Biochemist: A tryptophan sits in this site, among arginines and a histidine-bearing loop. The target is a cupin domain-containing protein from Comamonadaceae, possibly just one domain of it, and the binder is a 68-residue minibinder.

The target sequence: METLPTFDEFRTQALARGADEVLERVWAPGTVLELHTHPFDADALVVQGEMWLGEDGRERRLLAGDTFQLPAGKPHTERYGAEGATYWVARRNV

The starting binder: SLNEKYAPFIRFVYEALKKANPDLSMDALVKEFRERLAKMGGLTEKRKRELTNAFFDYVEEEKAKEAQ

Predicted starting complex, target first:
Amino acid sequence: METLPTFDEFRTQALARGADEVLERVWAPGTVLELHTHPFDADALVVQGEMWLGEDGRERRLLAGDTFQLPAGKPHTERYGAEGATYWVARRNV
Amino acid sequence: SLNEKYAPFIRFVYEALKKANPDLSMDALVKEFRERLAKMGGLTEKRKRELTNAFFDYVEEEKAKEAQ
């Protein structure tokens, strides 16, 4: 049986593991973010919709229940499906 | 809150950078913001990091709008 945590459960677990900040991010249908980096480690759980994460010249499709991890400084792209997507992200400052 | 206190500063710097160089990438914008913070006195490294993360989020949201 597949069940997602609530946001509060996700946040509590992430903070217990040392996260500095926990957010919900909601992305509109068809959003494209070109290659970029961010200054923090990110550990995310997709909770709704569909996205493609690009790393190292490859893309992978992510749906509700899928996770992704991006270390600070890792170049990546993001594109979002026809219904958009929502993920919860735990960030850790380096 | 930090967001309330610094939101006008973040927006001001973003708009100034875009006006001067409309085609700056996300990474270039964040780099320029860090350089401005480095010239300001009175900020701890922790505070600079928090502001940089907030600026990154602002840029990401603005770039997402432009891509539509």

How do they meet?

Structural biologist: Every structure and every shift in binding here is computed, not measured. That tryptophan, target W27, lies against E60 and A64 on the binder's third helix. Along that helix, D57, E60 and E61 form salt bridges with target R25, D57 also pairs with target R91, and F56 rests on target loop residues H36, H38, P39 and F40. From the second helix, M26 and D27 reach the same loop.

Biochemist: The first step is Y6D/S25T/K63F. What happens?

Structural biologist: The predicted effect is positive, and this becomes the parent sequence. On the third helix, K63 only grazes target L33, whereas F63 packs against target E34. Binder M26 also gains E34, and binder E60 gains a hydrogen bond to target H36. The ring may supply useful surface, but it arrives with T25, which brushes E34, and D6, which has no steady contact.

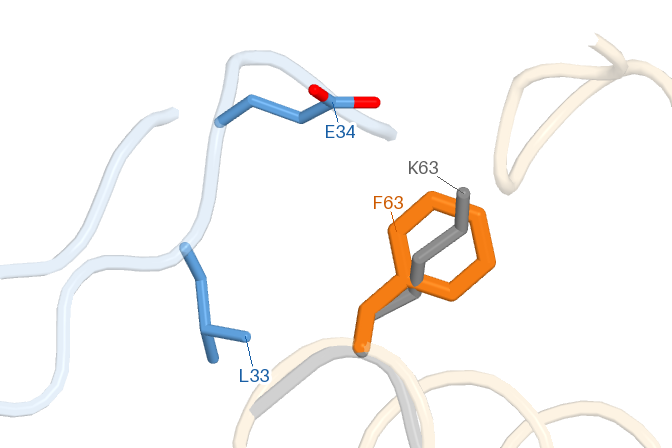
K63F beside target L33 and E34, with the old side chain gray, the new one orange and target residues blue. Throughout, dashed lines are the polar contacts of just the one model drawn; a bond that most other predictions lack is treated as absent in the text.

Biochemist: What about E15A/A54G/E66A?

Structural biologist: It comes out ahead in the prediction, and all three substitutions carry forward. None of these helical positions has a steady target contact before or after, and binder E60 loses its new hydrogen bond, so the contacts don't explain the gain.

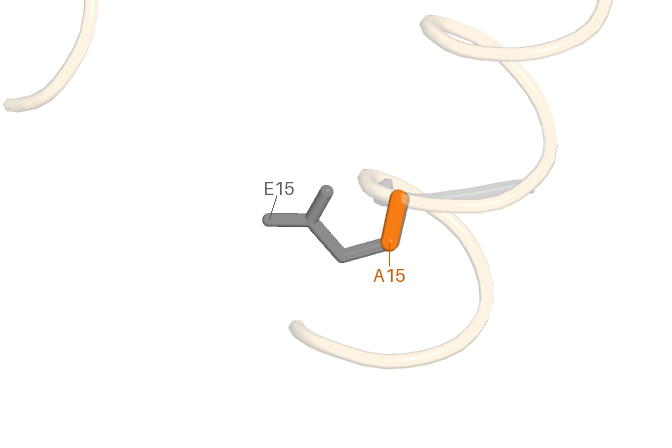
E15A, with no target residue near enough to draw.

Biochemist: And T52V/A67S, both on the third helix?

Structural biologist: That is predicted to bind more tightly and becomes the parent sequence. Two glancing contacts firm up. V52 packs on target P39, plausibly because valine suits the nonpolar ring, while S67 rests against target V32 and hydrogen bonds to its backbone. Either or both could be responsible.

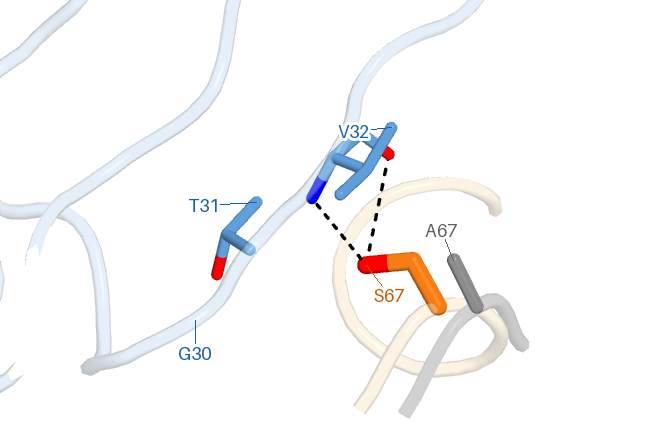
A67S with target G30, T31 and V32.

Biochemist: How does D27T/D57Y fare?

Structural biologist: It is expected to be a weaker binder, so the parent sequence stays. Binder D27 hydrogen bonds to both the backbone and side chain of target T37, but threonine merely skims that loop. Y57 leans on target R25 without aspartate's salt bridges. Gains elsewhere, including a bridge from binder E60 to target R91, apparently don't compensate.

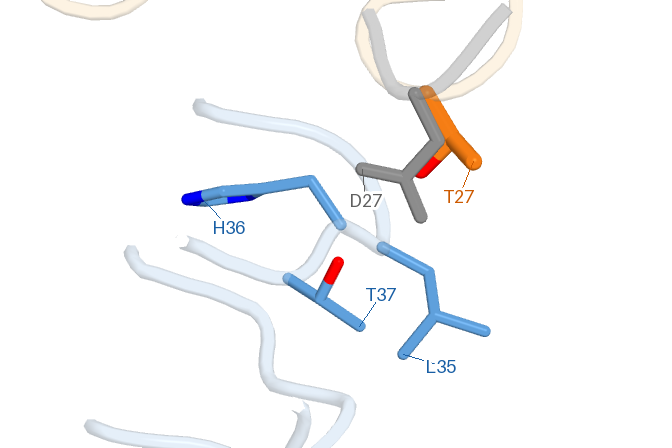
D27T with target L35, H36 and T37.

Biochemist: What do two phenylalanines do, in D27F/S67F?

Structural biologist: The predicted effect is strongly negative. No reliable pose emerges, so I can't describe new contacts. Both original side chains hydrogen bond to target backbone, which a phenylalanine ring cannot do, and that may be the cost.

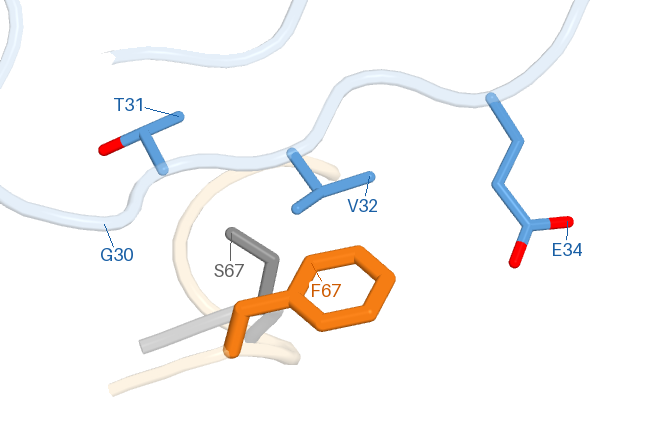
S67F with target G30, T31, V32 and E34.

Biochemist: Take D27T/F63K/Q68L.

Structural biologist: It falls far behind in the prediction. T27 again lacks the bonds to target T37, and K63 gives up the ring's packing on target E34. At the binder's tip, L68 trades a hydrogen bond to target T31 for packing on G30. The losses probably add up.

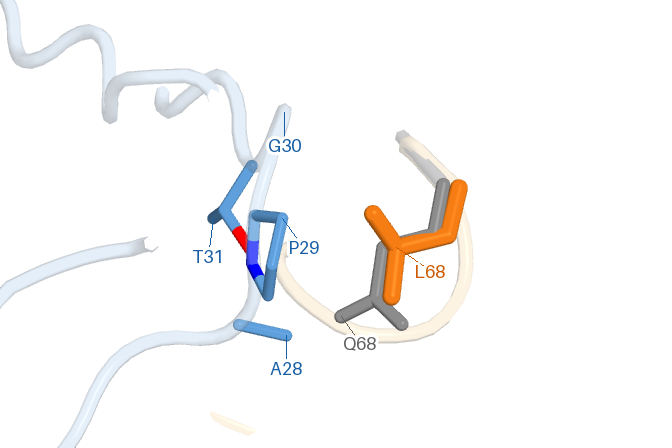
Q68L with target A28, P29, G30 and T31.

Biochemist: And D27Q/R49L/F56Y?

Structural biologist: That is predicted to bind much more weakly. Y56 keeps phenylalanine's packing and adds a hydrogen bond to target H36, and L49 lies against target N93 as arginine does. Q27, however, hardly reaches target T37, and binder M26 loses a contact that the parent sequence makes with target L33. I suspect position 27, though nothing isolates it.

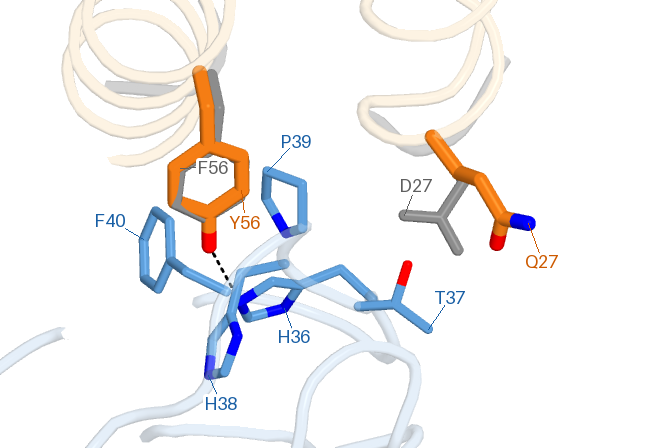
F56Y and D27Q with target residues H36 through F40.

Biochemist: What comes of S1A/F63L/Q68N?

Structural biologist: It is predicted to destabilize the complex. In the parent sequence, S1 hydrogen bonds to target E21 through both backbone and side chain, and alanine keeps only the backbone bond. L63 leaves target E34 and just brushes V32. N68 still bonds to target T31, making the other two substitutions likelier causes.

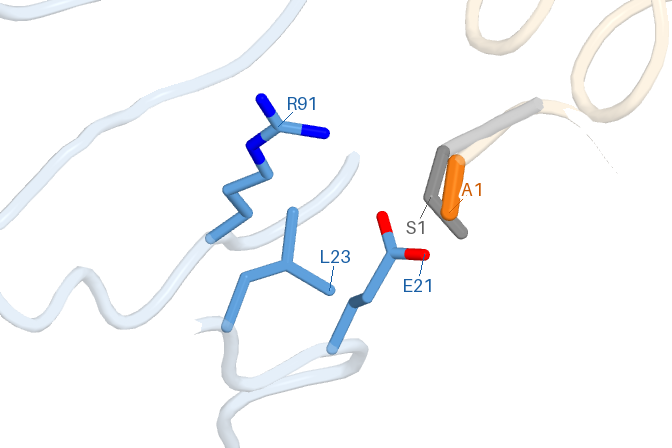
S1A with target E21, L23 and R91.

Biochemist: How about F9M/E35A?

Structural biologist: The predicted effect is about neutral, and the parent sequence is kept. These positions, on the first and second helices, make no lasting target contact in either form.

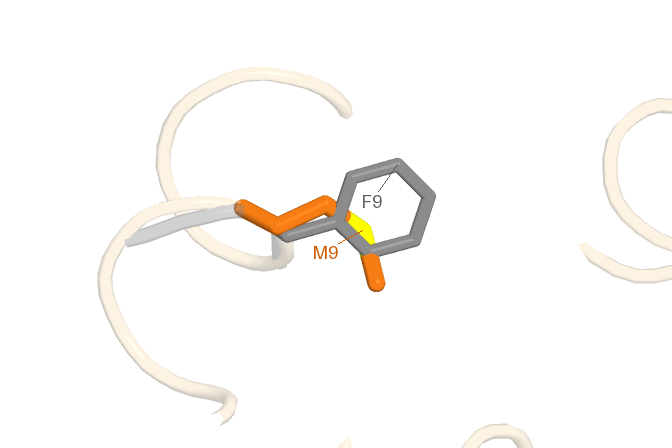
F9M, with no target residue within drawing range.

Biochemist: What does D27T/D57K give?

Structural biologist: It is expected to be a much weaker binder. Besides the loosened contact at binder position 27, a positive charge now sits near target R91 in place of the salt bridges. This fares worse than D27T/D57Y and differs only at 57, which suggests that repulsion adds to the cost of losing the acid.

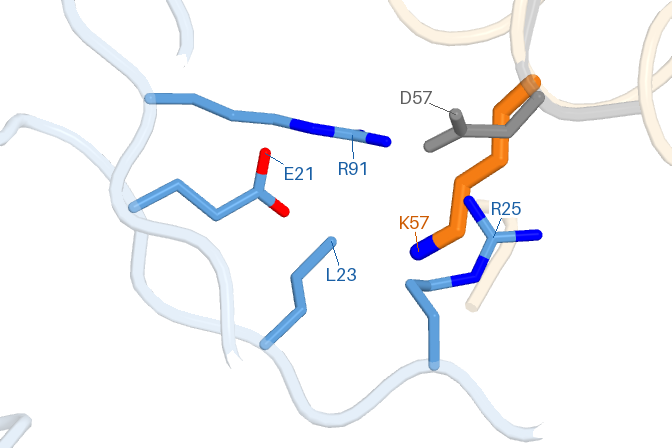
D57K with target E21, L23, R25 and R91.

Biochemist: And the step with D27Q/R34V/E60Y?

Structural biologist: It comes out far behind in the prediction, with no trustworthy placement on the target. Binder R34 only grazes target P39 to begin with, so removing the acids that engage target T37 and R25 seems the more probable cause.

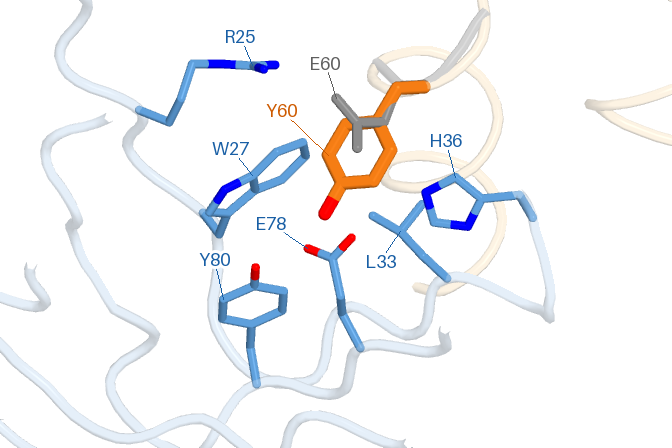
E60Y laid onto the parent sequence's pose, with target R25, W27, L33, H36, E78 and Y80.

Biochemist: What about larger side chains, with E60Y/A64M/Q68F?

Structural biologist: They are predicted to destabilize the complex greatly. Y60 packs broadly and hydrogen bonds to target E78 and Y87, but forfeits the salt bridge to R25. M64 stays on target W27, while F68 loses the bond to target T31. Binder M26, N53 and F56 each lose some packing too, so the added bulk may disturb the fit elsewhere.

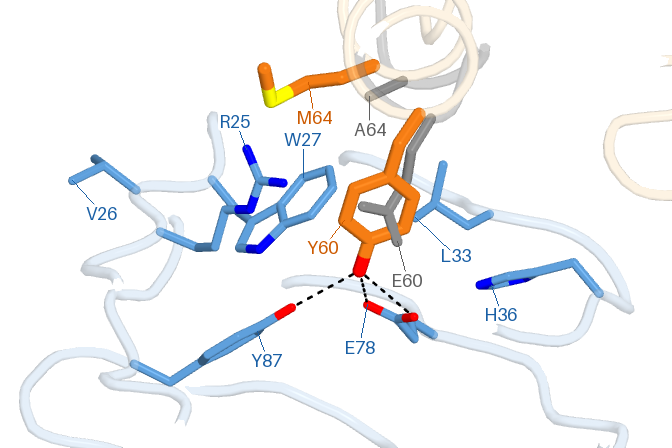
E60Y and A64M with target residues including R25, W27, E78 and Y87.

Biochemist: Where does S1Q/F56R/S67A land?

Structural biologist: Far behind in the prediction, and the pose shifts. R56 keeps target H38 and P39 but loses H36 and F40. A67 cannot make serine's bond to target V32, and Q1 moves from target E21 to the backbone of E24. Binder D27, V52 and N53 also lose contacts, hinting that phenylalanine helps seat the binder.

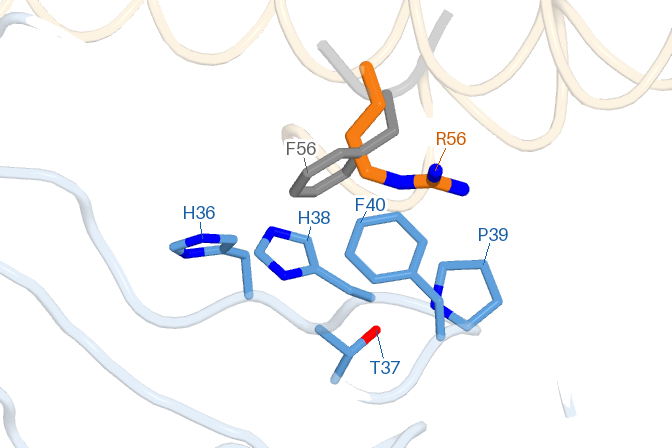
F56R with target residues H36 through F40.

Biochemist: And F56A/D57N/A64N?

Structural biologist: That is predicted to bind far more weakly, and its pose is too uncertain to read. The binder loses the ring that covers the histidine loop and a charge facing the arginines, while its contact point for target W27 turns polar. Any of these could contribute.

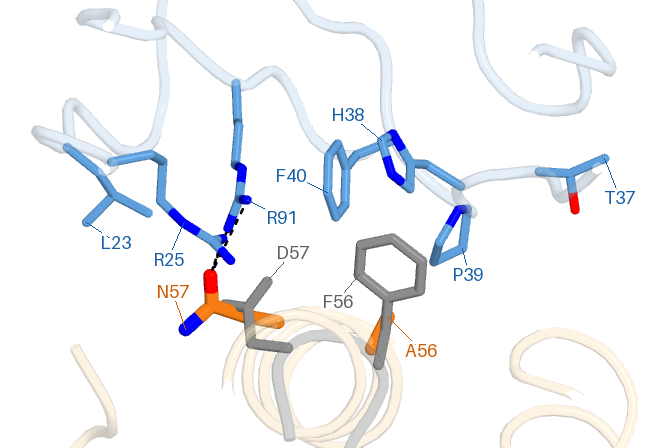
F56A and D57N with target residues including R25, H38, P39, F40 and R91.

Biochemist: What happens with R34S/E60P?

Structural biologist: The predicted effect is negative, and large. P60 still touches target W27 and L33 but cannot pair with R25, and S34 has no steady contact. Proline may also distort the third helix, which would fit the packing lost at binder V52 and S67 on either side.

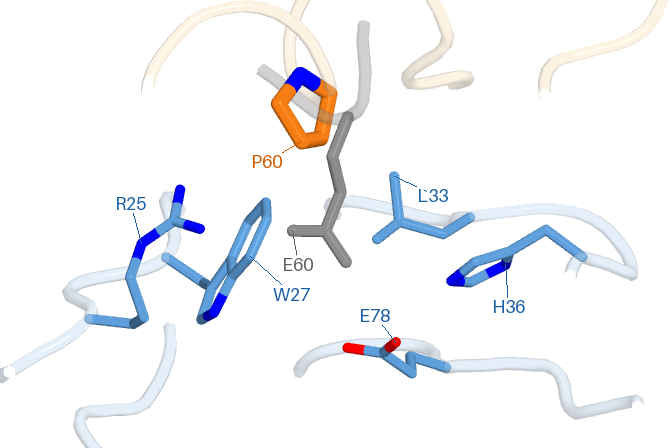
E60P with target R25, W27, L33, H36 and E78.

Biochemist: R34K/D57E/E60Q swaps residues for close relatives. How does it do?

Structural biologist: It is expected to be a weaker binder. E57 keeps both salt bridges, and K34 loses only a glancing contact. Q60 retains its packing but replaces the salt bridge with hydrogen bonds to target R25 and H36. Charge at 60 may therefore matter, although the longer acid at 57 could also fit less well.

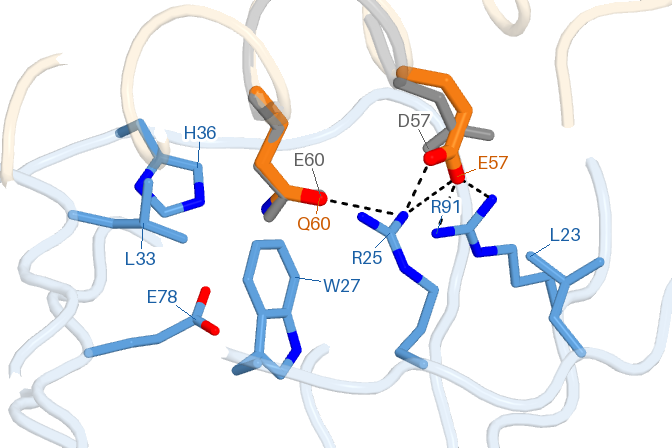
E60Q and D57E with target residues including R25, W27, H36 and R91.

Biochemist: How about S1G/M26Y/D27K?

Structural biologist: That is predicted to destabilize the complex severely. Binder M26 spans target L33, E34 and H36, whereas tyrosine keeps only H36. K27 makes no steady contact, and G1 retains just the backbone bond to target E21. The second helix seems to lose much of its hold.

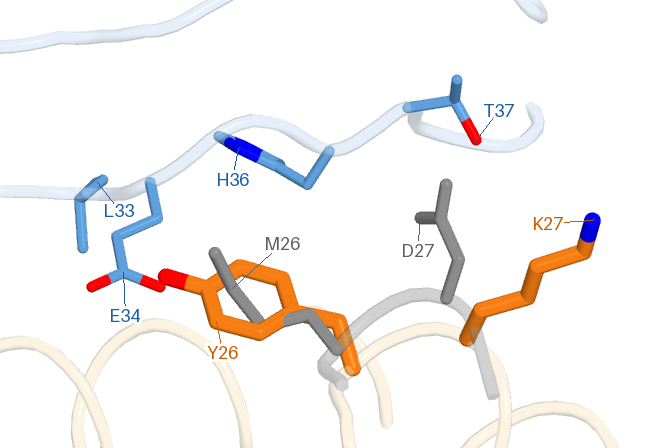
M26Y and D27K with target L33, E34, H36 and T37.

Biochemist: And R49N/D57K/E60A?

Structural biologist: It is expected to be a far weaker binder, and no dependable pose appears. Of the binder acids around target R25, one is reversed in charge and another removed, which probably spoils the electrostatic match. The part played by N49 is unclear.

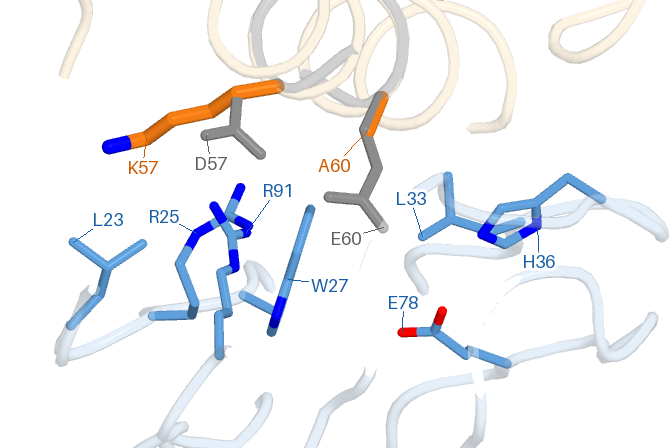
E60A and D57K laid onto the parent sequence's pose, with target residues including R25, W27 and R91.

Biochemist: What does S1L/F56M/D57E do?

Structural biologist: It comes out behind in the prediction. L1 lets go of the target, and M56 keeps target H38 and F40 but not H36 or P39. E57 bridges only to target R91 and sits near the like charge of target E21. Binder V52, N53 and E60 lose contacts too, so the fit appears looser despite a new bond from E60 to target H38.

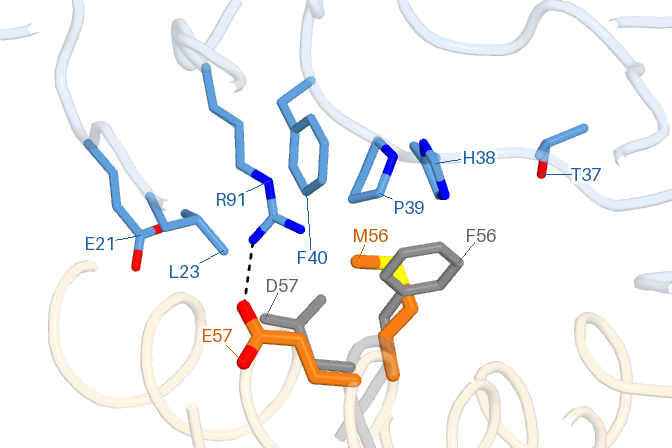
F56M and D57E with target residues including E21, H38, F40 and R91.

Biochemist: Which design is best overall?

Structural biologist: The one from the third step, carrying Y6D/E15A/S25T/T52V/A54G/K63F/E66A/A67S. It is predicted to bind much more tightly than the starting binder, with a confidently modelled interface.

Its sequence: SLNEKDAPFIRFVYAALKKANPDLTMDALVKEFRERLAKMGGLTEKRKRELVNGFFDYVEEEFAKASQ

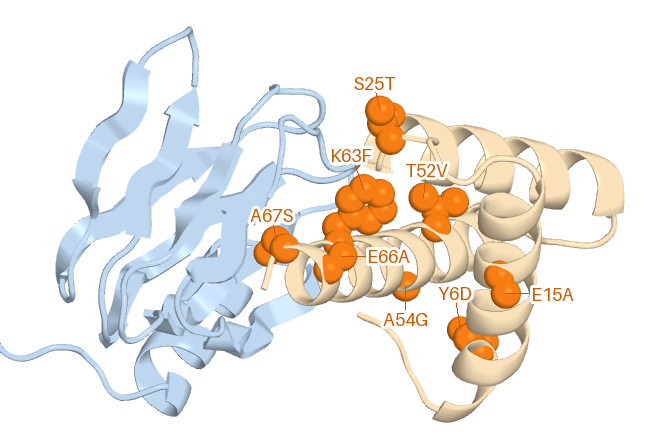
The whole final complex, with the target pale blue, the binder pale orange and side chains that differ from the start as orange spheres.

Biochemist: So what does this target want from a binder?

Structural biologist: The substitutions come in groups, so each position's role is an inference. The predictions favor an acidic face on the third helix, with D57, E60 and E61 meeting target R25 and D57 also reaching target R91. They favor phenylalanine at 56 across the histidine loop, flexible methionine at 26, and aspartate at 27 to hydrogen bond with target T37.

Around that core, they favor nonpolar packing from binder V52, F63 and A64 on target P39, E34 and W27, respectively. Polar side chains suit the edges, where binder S1, N53, S67 and Q68 hydrogen bond to target E21, N93, V32 and T31.

They disfavor designs that replace D27 or F56, remove the charge at 57 or 60, put proline in the middle of the third helix, or trade the edge hydrogen bonds for hydrophobic bulk. The clearest single thing to avoid is a positive charge at 57, facing the target's arginines.